Engineer: A leucine sits on a loop beside a helix in our target, a DUF2621 family protein from an Omnitrophica bacterium, and an antibody Fv is modelled against it.

Target: MTDPDRIPMKWEEETERKFNIVLEQIPALIRGVAETLVSKKAVRIVREDNRQLVEEKDMVAAFFSETPAGFRKDMIRSLEELGVDYKAYGFNAD

Starting Fv: VH: QVHLEESGGGLVKPGGSLRLSCVASGFTFSSYDMSWIRQAPGKGLEWLSYITSNNPYTSNADSMKGRFTISRDNARSSLYLQVHSLRVEDTAVYYCARISYSDGSGGHYIDHWGQGTLVTVSS VL: QSALTQPPSASGTPGQRVTISCSGSSSNVELVFVHWYQQLPGTAPKLLIYSDNKRPSGVPDRFSGSRSGTSASLAISGLRSEDEADYYCAALIYREVLAVFGTGTKVTVL

How do they meet?

Analyst: All structures and binding outcomes here are computed, and none is measured. Numbering is sequential along each chain; binder residues carry VH or VL, and unprefixed ones are the target's. The leucine, L29, meets VH Y50, VH H108 and VL L92. The VL loops also cover the helix from G32 to K40 and the stretch from S65 to F71.

Engineer: Would ordering VH Y50E give me a better binder?

Analyst: No, an equivalent one is predicted, so the start remains the current lead. The CDR-H2 tyrosine rests against L29, whereas glutamate only grazes it. That ring contact seems dispensable in the starting pose.

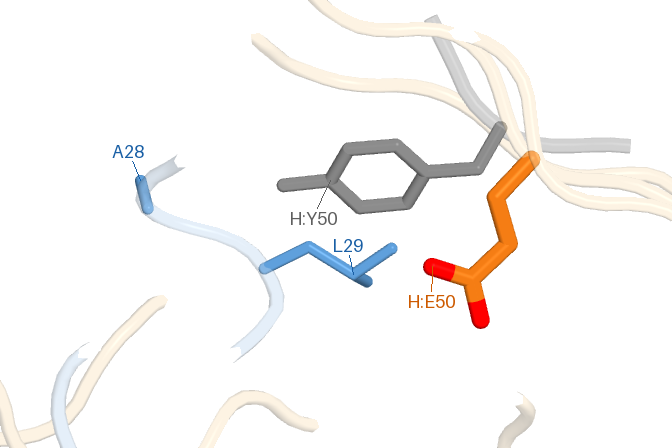
VH Y50E beside A28 and L29, with the old side chain gray, the new one orange and target residues blue. Here and below, any dashes link polar atoms that lie close in one sampled model; a bond that most other predictions lack is treated as absent in the text.

Engineer: Would VL E30M + V97L bind less well than the current lead?

Analyst: Yes, it is predicted to. Methionine cannot keep the salt bridge from VL E30 to K40, and leucine may crowd P68 and F71, where VL V97 fits. The mutant has no reliable pose, and either substitution could be responsible.

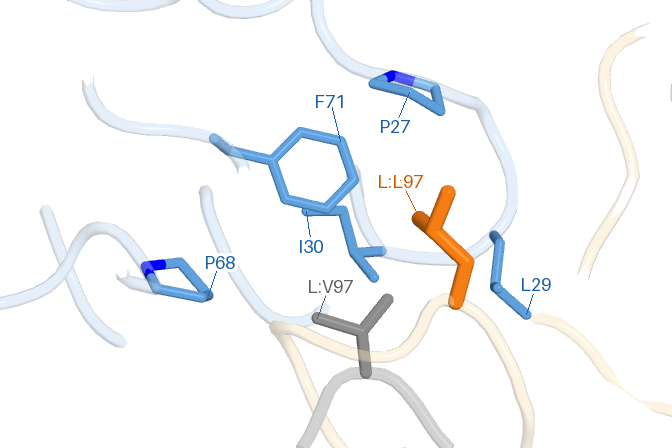
VL V97L overlaid on the earlier pose, near I30, P68 and F71.

Engineer: Does VL L92N sacrifice binding strength?

Analyst: Yes, predicted strength falls, and no dependable pose emerges. This CDR-L3 leucine lies against L29, I30 and V33, a greasy patch that probably offers a polar amide little in return for shedding water.

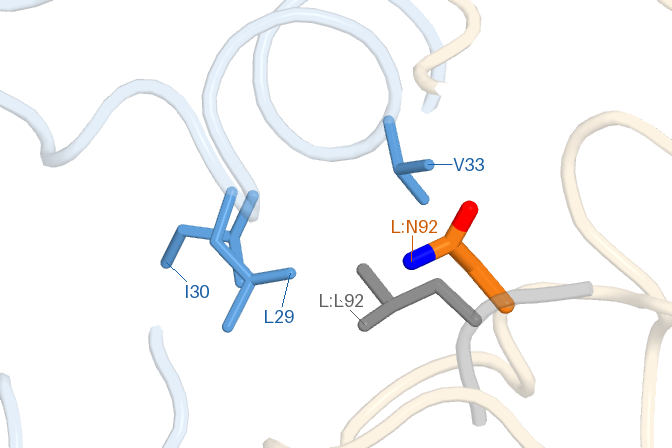
VL L92N overlaid on the earlier pose, with L29, I30 and V33.

Engineer: Does VH I99H bind more tightly or more loosely?

Analyst: Far more tightly, by prediction, and it becomes the current lead. The CDR-H3 isoleucine has no steady contact, and histidine only brushes L29, so the benefit may be indirect. VH Y50 gains a hydrogen bond to the L29 backbone and VH Y57 settles against P27 and I30, although VH Y101 leaves A28.

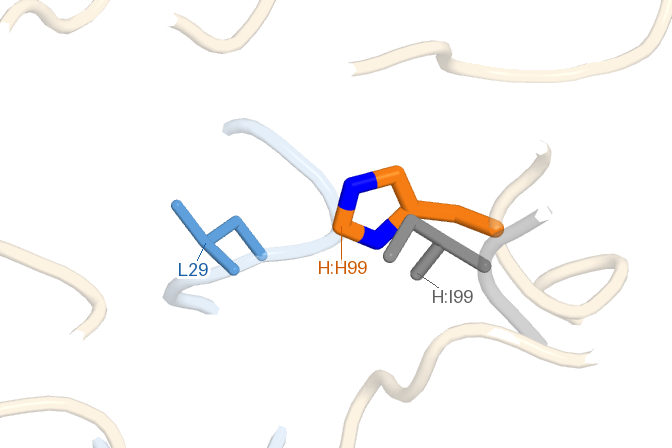
VH I99H beside L29.

Engineer: Would ordering VL Y94F improve on that?

Analyst: No, it is predicted to be far worse, with no trustworthy pose. This CDR-L3 tyrosine nestles among I30, V33, A34, L37 and P68 and hydrogen-bonds to the E66 backbone. Phenylalanine lacks only the hydroxyl, which suggests that this bond anchors the ring.

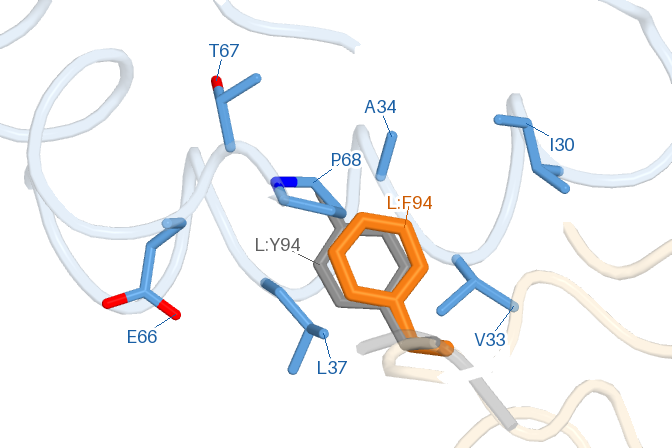
VL Y94F among I30, V33, A34, L37, E66 and P68.

Engineer: Would VH G106R + VL V97A bind less well?

Analyst: Yes, less well in the model. Arginine leans on G32, which glycine only skims, but alanine keeps just F71 from the valine's contacts with I30, P68 and F71. The pose shifts, breaking hydrogen bonds from VH Y50 to L29 and VH S102 to R31. Added bulk or lost packing could be the cause.

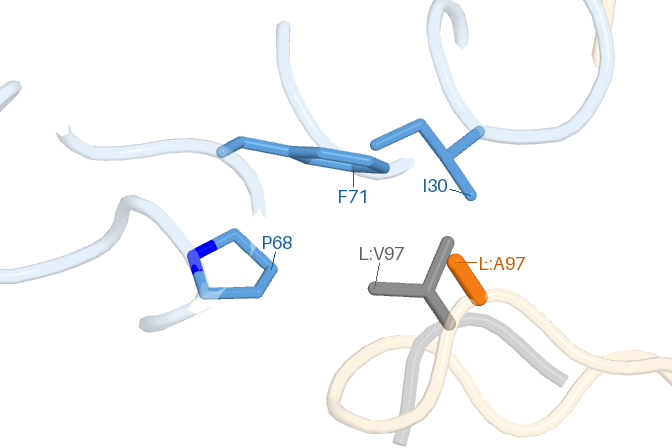
VL V97A with I30, P68 and F71.

Engineer: Does VL I93D + A99V sacrifice strength?

Analyst: No, predicted strength improves, making this the current lead. Aspartate grazes I30 where isoleucine has no steady contact, and valine touches L29 less than alanine does, which explains little. The pose shifts, adding contacts of VH Y50 with A28, VL L31 with L37 and VL V97 with P27, while VH Y50 loses its hydrogen bond and VH Y57 leaves I30 and F71. Neither substitution can be credited alone.

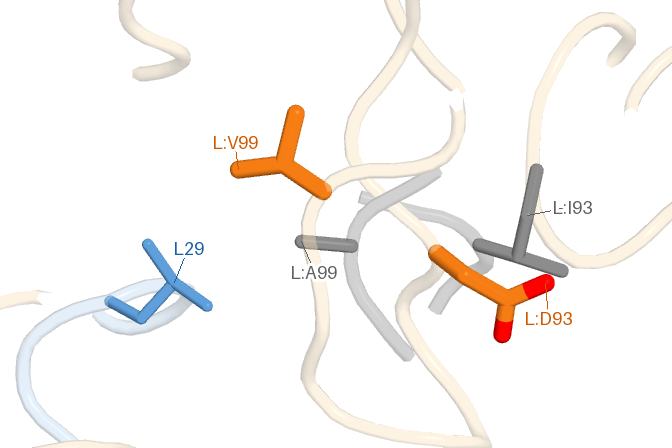
VL I93D + A99V, with L29.

Engineer: Is VH H108K + VL L92N tighter or looser?

Analyst: Much looser, the prediction says, and without a credible pose. Both original residues press on L29, and the histidine also hydrogen-bonds to its backbone. Flexible, charged lysine may replace that ring poorly, but the asparagine is already unfavorable alone.

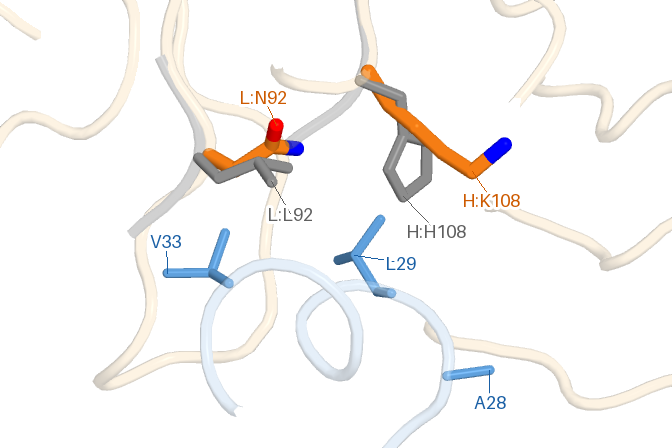
VH H108K + VL L92N overlaid on the earlier pose, near A28, L29 and V33.

Engineer: Would ordering VL L98T get me a better binder?

Analyst: No, a comparable one is expected, and the current lead stays. Leucine and threonine both just brush L29, though VL V99 now packs against it. So peripheral a position apparently tolerates a smaller, polar side chain.

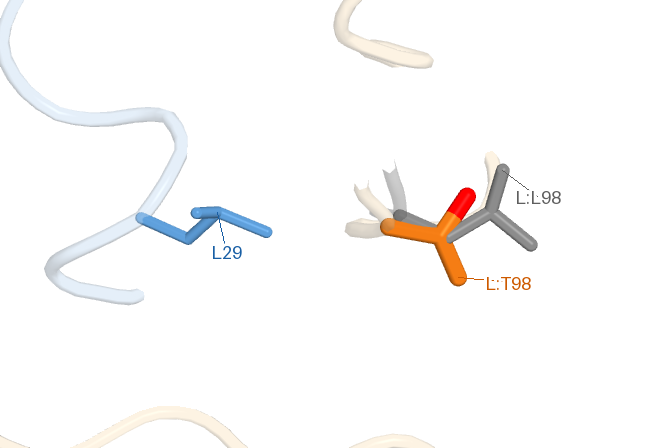
VL L98T near L29.

Engineer: Would VL V32L + R95E bind less well?

Analyst: No, it is predicted to bind better and becomes the current lead. Leucine keeps the valine's contact with V33. The arginine has by now lost its starting salt bridge to E66, whereas glutamate lies against P68 and hydrogen-bonds to the A69 backbone, plausibly accepting from its NH. VH S59 also bonds to the L29 backbone, VH Y57 meets R31 and VL V99 meets L29. The two substitutions' shares are unresolved.

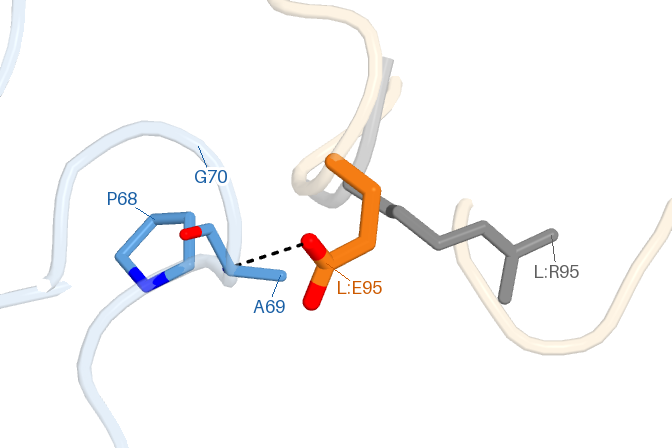
VL R95E beside P68, A69 and G70.

Engineer: Does VH S105G + VL Y94F sacrifice strength?

Analyst: Yes, a great deal in the prediction. Glycine loses the serine's backbone hydrogen bond with T36, and the backbone pairing of VH G106 with V33 goes too. Phenylalanine keeps much of the tyrosine's packing but loses L37 and the E66 bond, consistent with its poor showing alone.

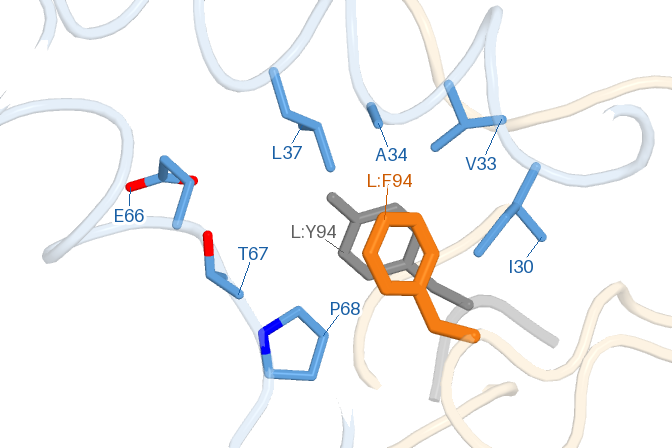
VL Y94F against I30, V33, A34, L37, E66 and P68.

Engineer: Does VL L31Y tighten or loosen binding?

Analyst: It loosens predicted binding greatly. The CDR-L1 leucine only skims L37, and tyrosine finds no steady contact. VH G104 gains a hydrogen bond with K40, but VL Y94 comes away from V33, A34 and L37. The larger ring may disturb how the neighboring loop sits.

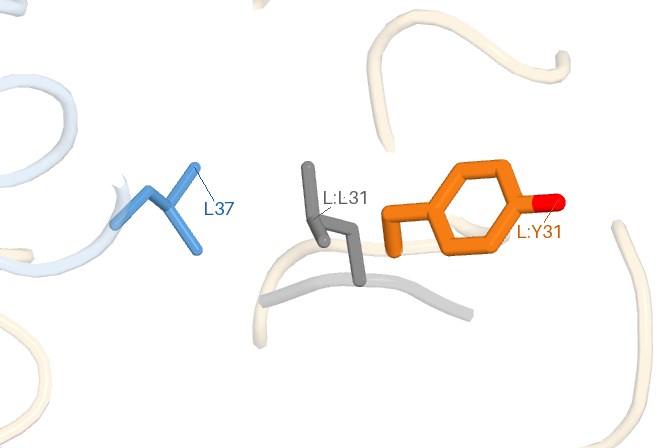
VL L31Y near L37.

Engineer: Would ordering VH Y50Q + VL Y94M be an upgrade?

Analyst: No, the model gives a far worse binder with no settled pose. VH Y50 covers A28 and L29, and glutamine removes its ring. Methionine is hydrophobic but cannot reproduce the hydroxyl bond from VL Y94 to E66. That loss may suffice, though neither substitution is isolated.

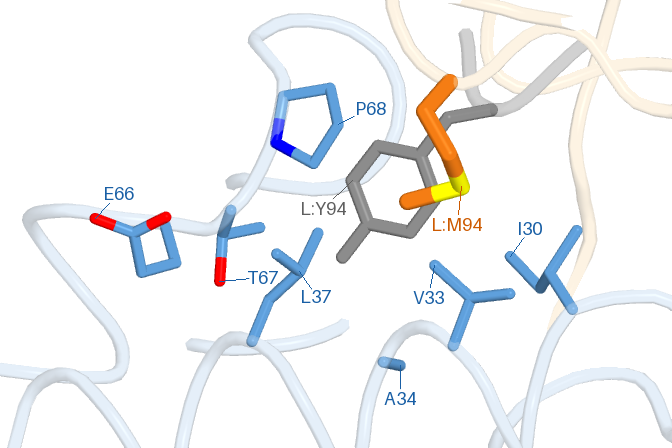
VL Y94M among I30, V33, A34, L37, E66 and P68.

Engineer: Would VH S59L bind less well?

Analyst: Yes, far less well, as computed. Serine both touches L29 and hydrogen-bonds to its backbone; leucine packs against P27 and L29 without that bond. VH W47 leaves L29, VH Y57 trades R31 for P27, and VH G106 unpairs from V33. Extra hydrophobic bulk seems a poor exchange for a small hydroxyl here.

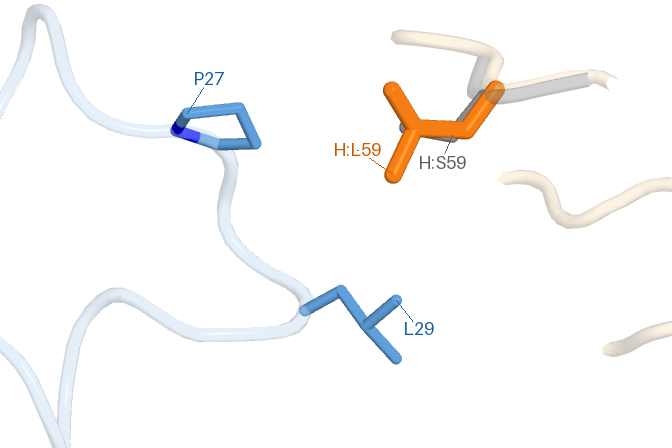
VH S59L with P27 and L29, the old binder overlaid on the new pose.

Engineer: Does VL D93F + L98G sacrifice strength?

Analyst: Yes, the predicted loss is large, and the pose is uncertain. The aspartate only grazes I30 and the leucine L29, so direct contacts don't explain it. A bulky ring or a flexible glycine might unsettle CDR-L3.

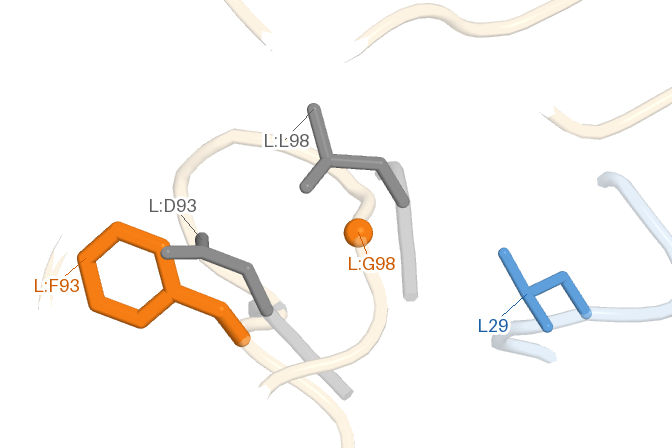
VL D93F + L98G near L29.

Engineer: Is VH Y50W + VL Y94L tighter or looser?

Analyst: Far looser by prediction, with no convincing pose. Tryptophan may be too broad for the space against A28 and L29, while leucine lacks the ring and hydroxyl that join VL Y94 to the helix and E66. Their effects cannot be separated.

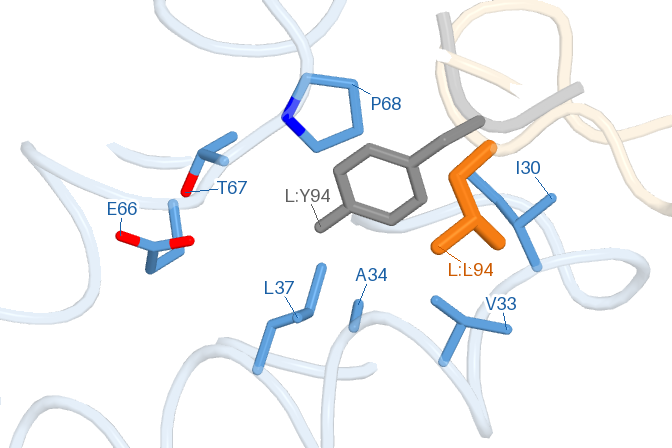
VL Y94L overlaid on the earlier pose, among I30, V33, A34, L37, E66 and P68.

Engineer: Would ordering VL Y94L + L98G give me a better binder?

Analyst: No, a far worse one is expected. Leucine retains the tyrosine's contacts with I30, V33 and P68 but loses A34, L37 and the E66 bond. Glycine, like the residue it replaces, scarcely meets L29, and VL E95 loses its bond to A69. The missing tyrosine is the likelier cause, though glycine may contribute.

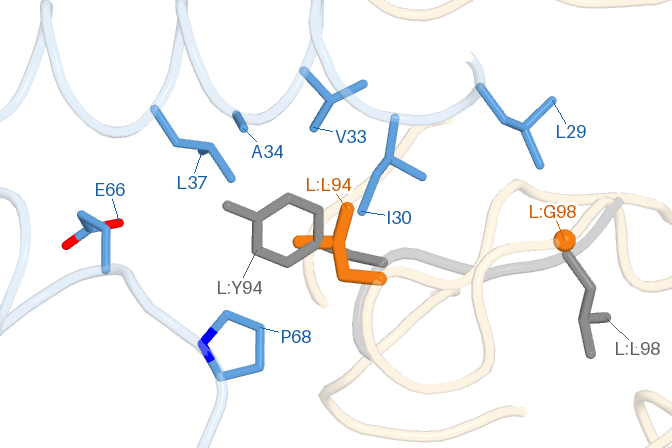
VL Y94L + L98G with L29, I30, V33, A34, L37, E66 and P68.

Engineer: Which design is best overall?

Analyst: The current lead, carrying VH I99H and VL V32L + I93D + R95E + A99V. It is predicted to bind far better than the start, with a confidently modelled interface.

Final Fv: VH: QVHLEESGGGLVKPGGSLRLSCVASGFTFSSYDMSWIRQAPGKGLEWLSYITSNNPYTSNADSMKGRFTISRDNARSSLYLQVHSLRVEDTAVYYCARHSYSDGSGGHYIDHWGQGTLVTVSS VL: QSALTQPPSASGTPGQRVTISCSGSSSNVELLFVHWYQQLPGTAPKLLIYSDNKRPSGVPDRFSGSRSGTSASLAISGLRSEDEADYYCAALDYEEVLVVFGTGTKVTVL

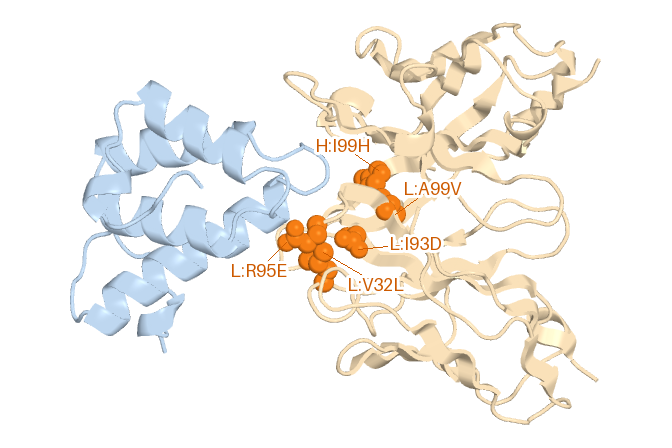
The final complex, with the target pale blue, the binder pale orange and side chains that differ from the start as orange spheres.

Engineer: What does this target want from a binder?

Analyst: The predictions favor surrounding L29 with rings and nonpolar side chains, namely VH W47, Y50 and H108 and VL L92 and V99, while VH S59 and H108 hydrogen-bond to its backbone. They favor tyrosine at VL 94, packed between the helix and P68 and bonded to E66; every mutant replacing it fares far worse.

Histidine at VH 99 is favored, apparently indirectly. The preferred design also has valine at VL 97 against I30 and F71, glutamate at VL 95 reaching A69, and small residues at VH 105 and 106 making backbone bonds with the helix, though none of these is isolated. The predictions argue against a polar amide at VL 92, a large ring at VL 31, and trading the hydrogen bond at VH 59 for hydrophobic bulk.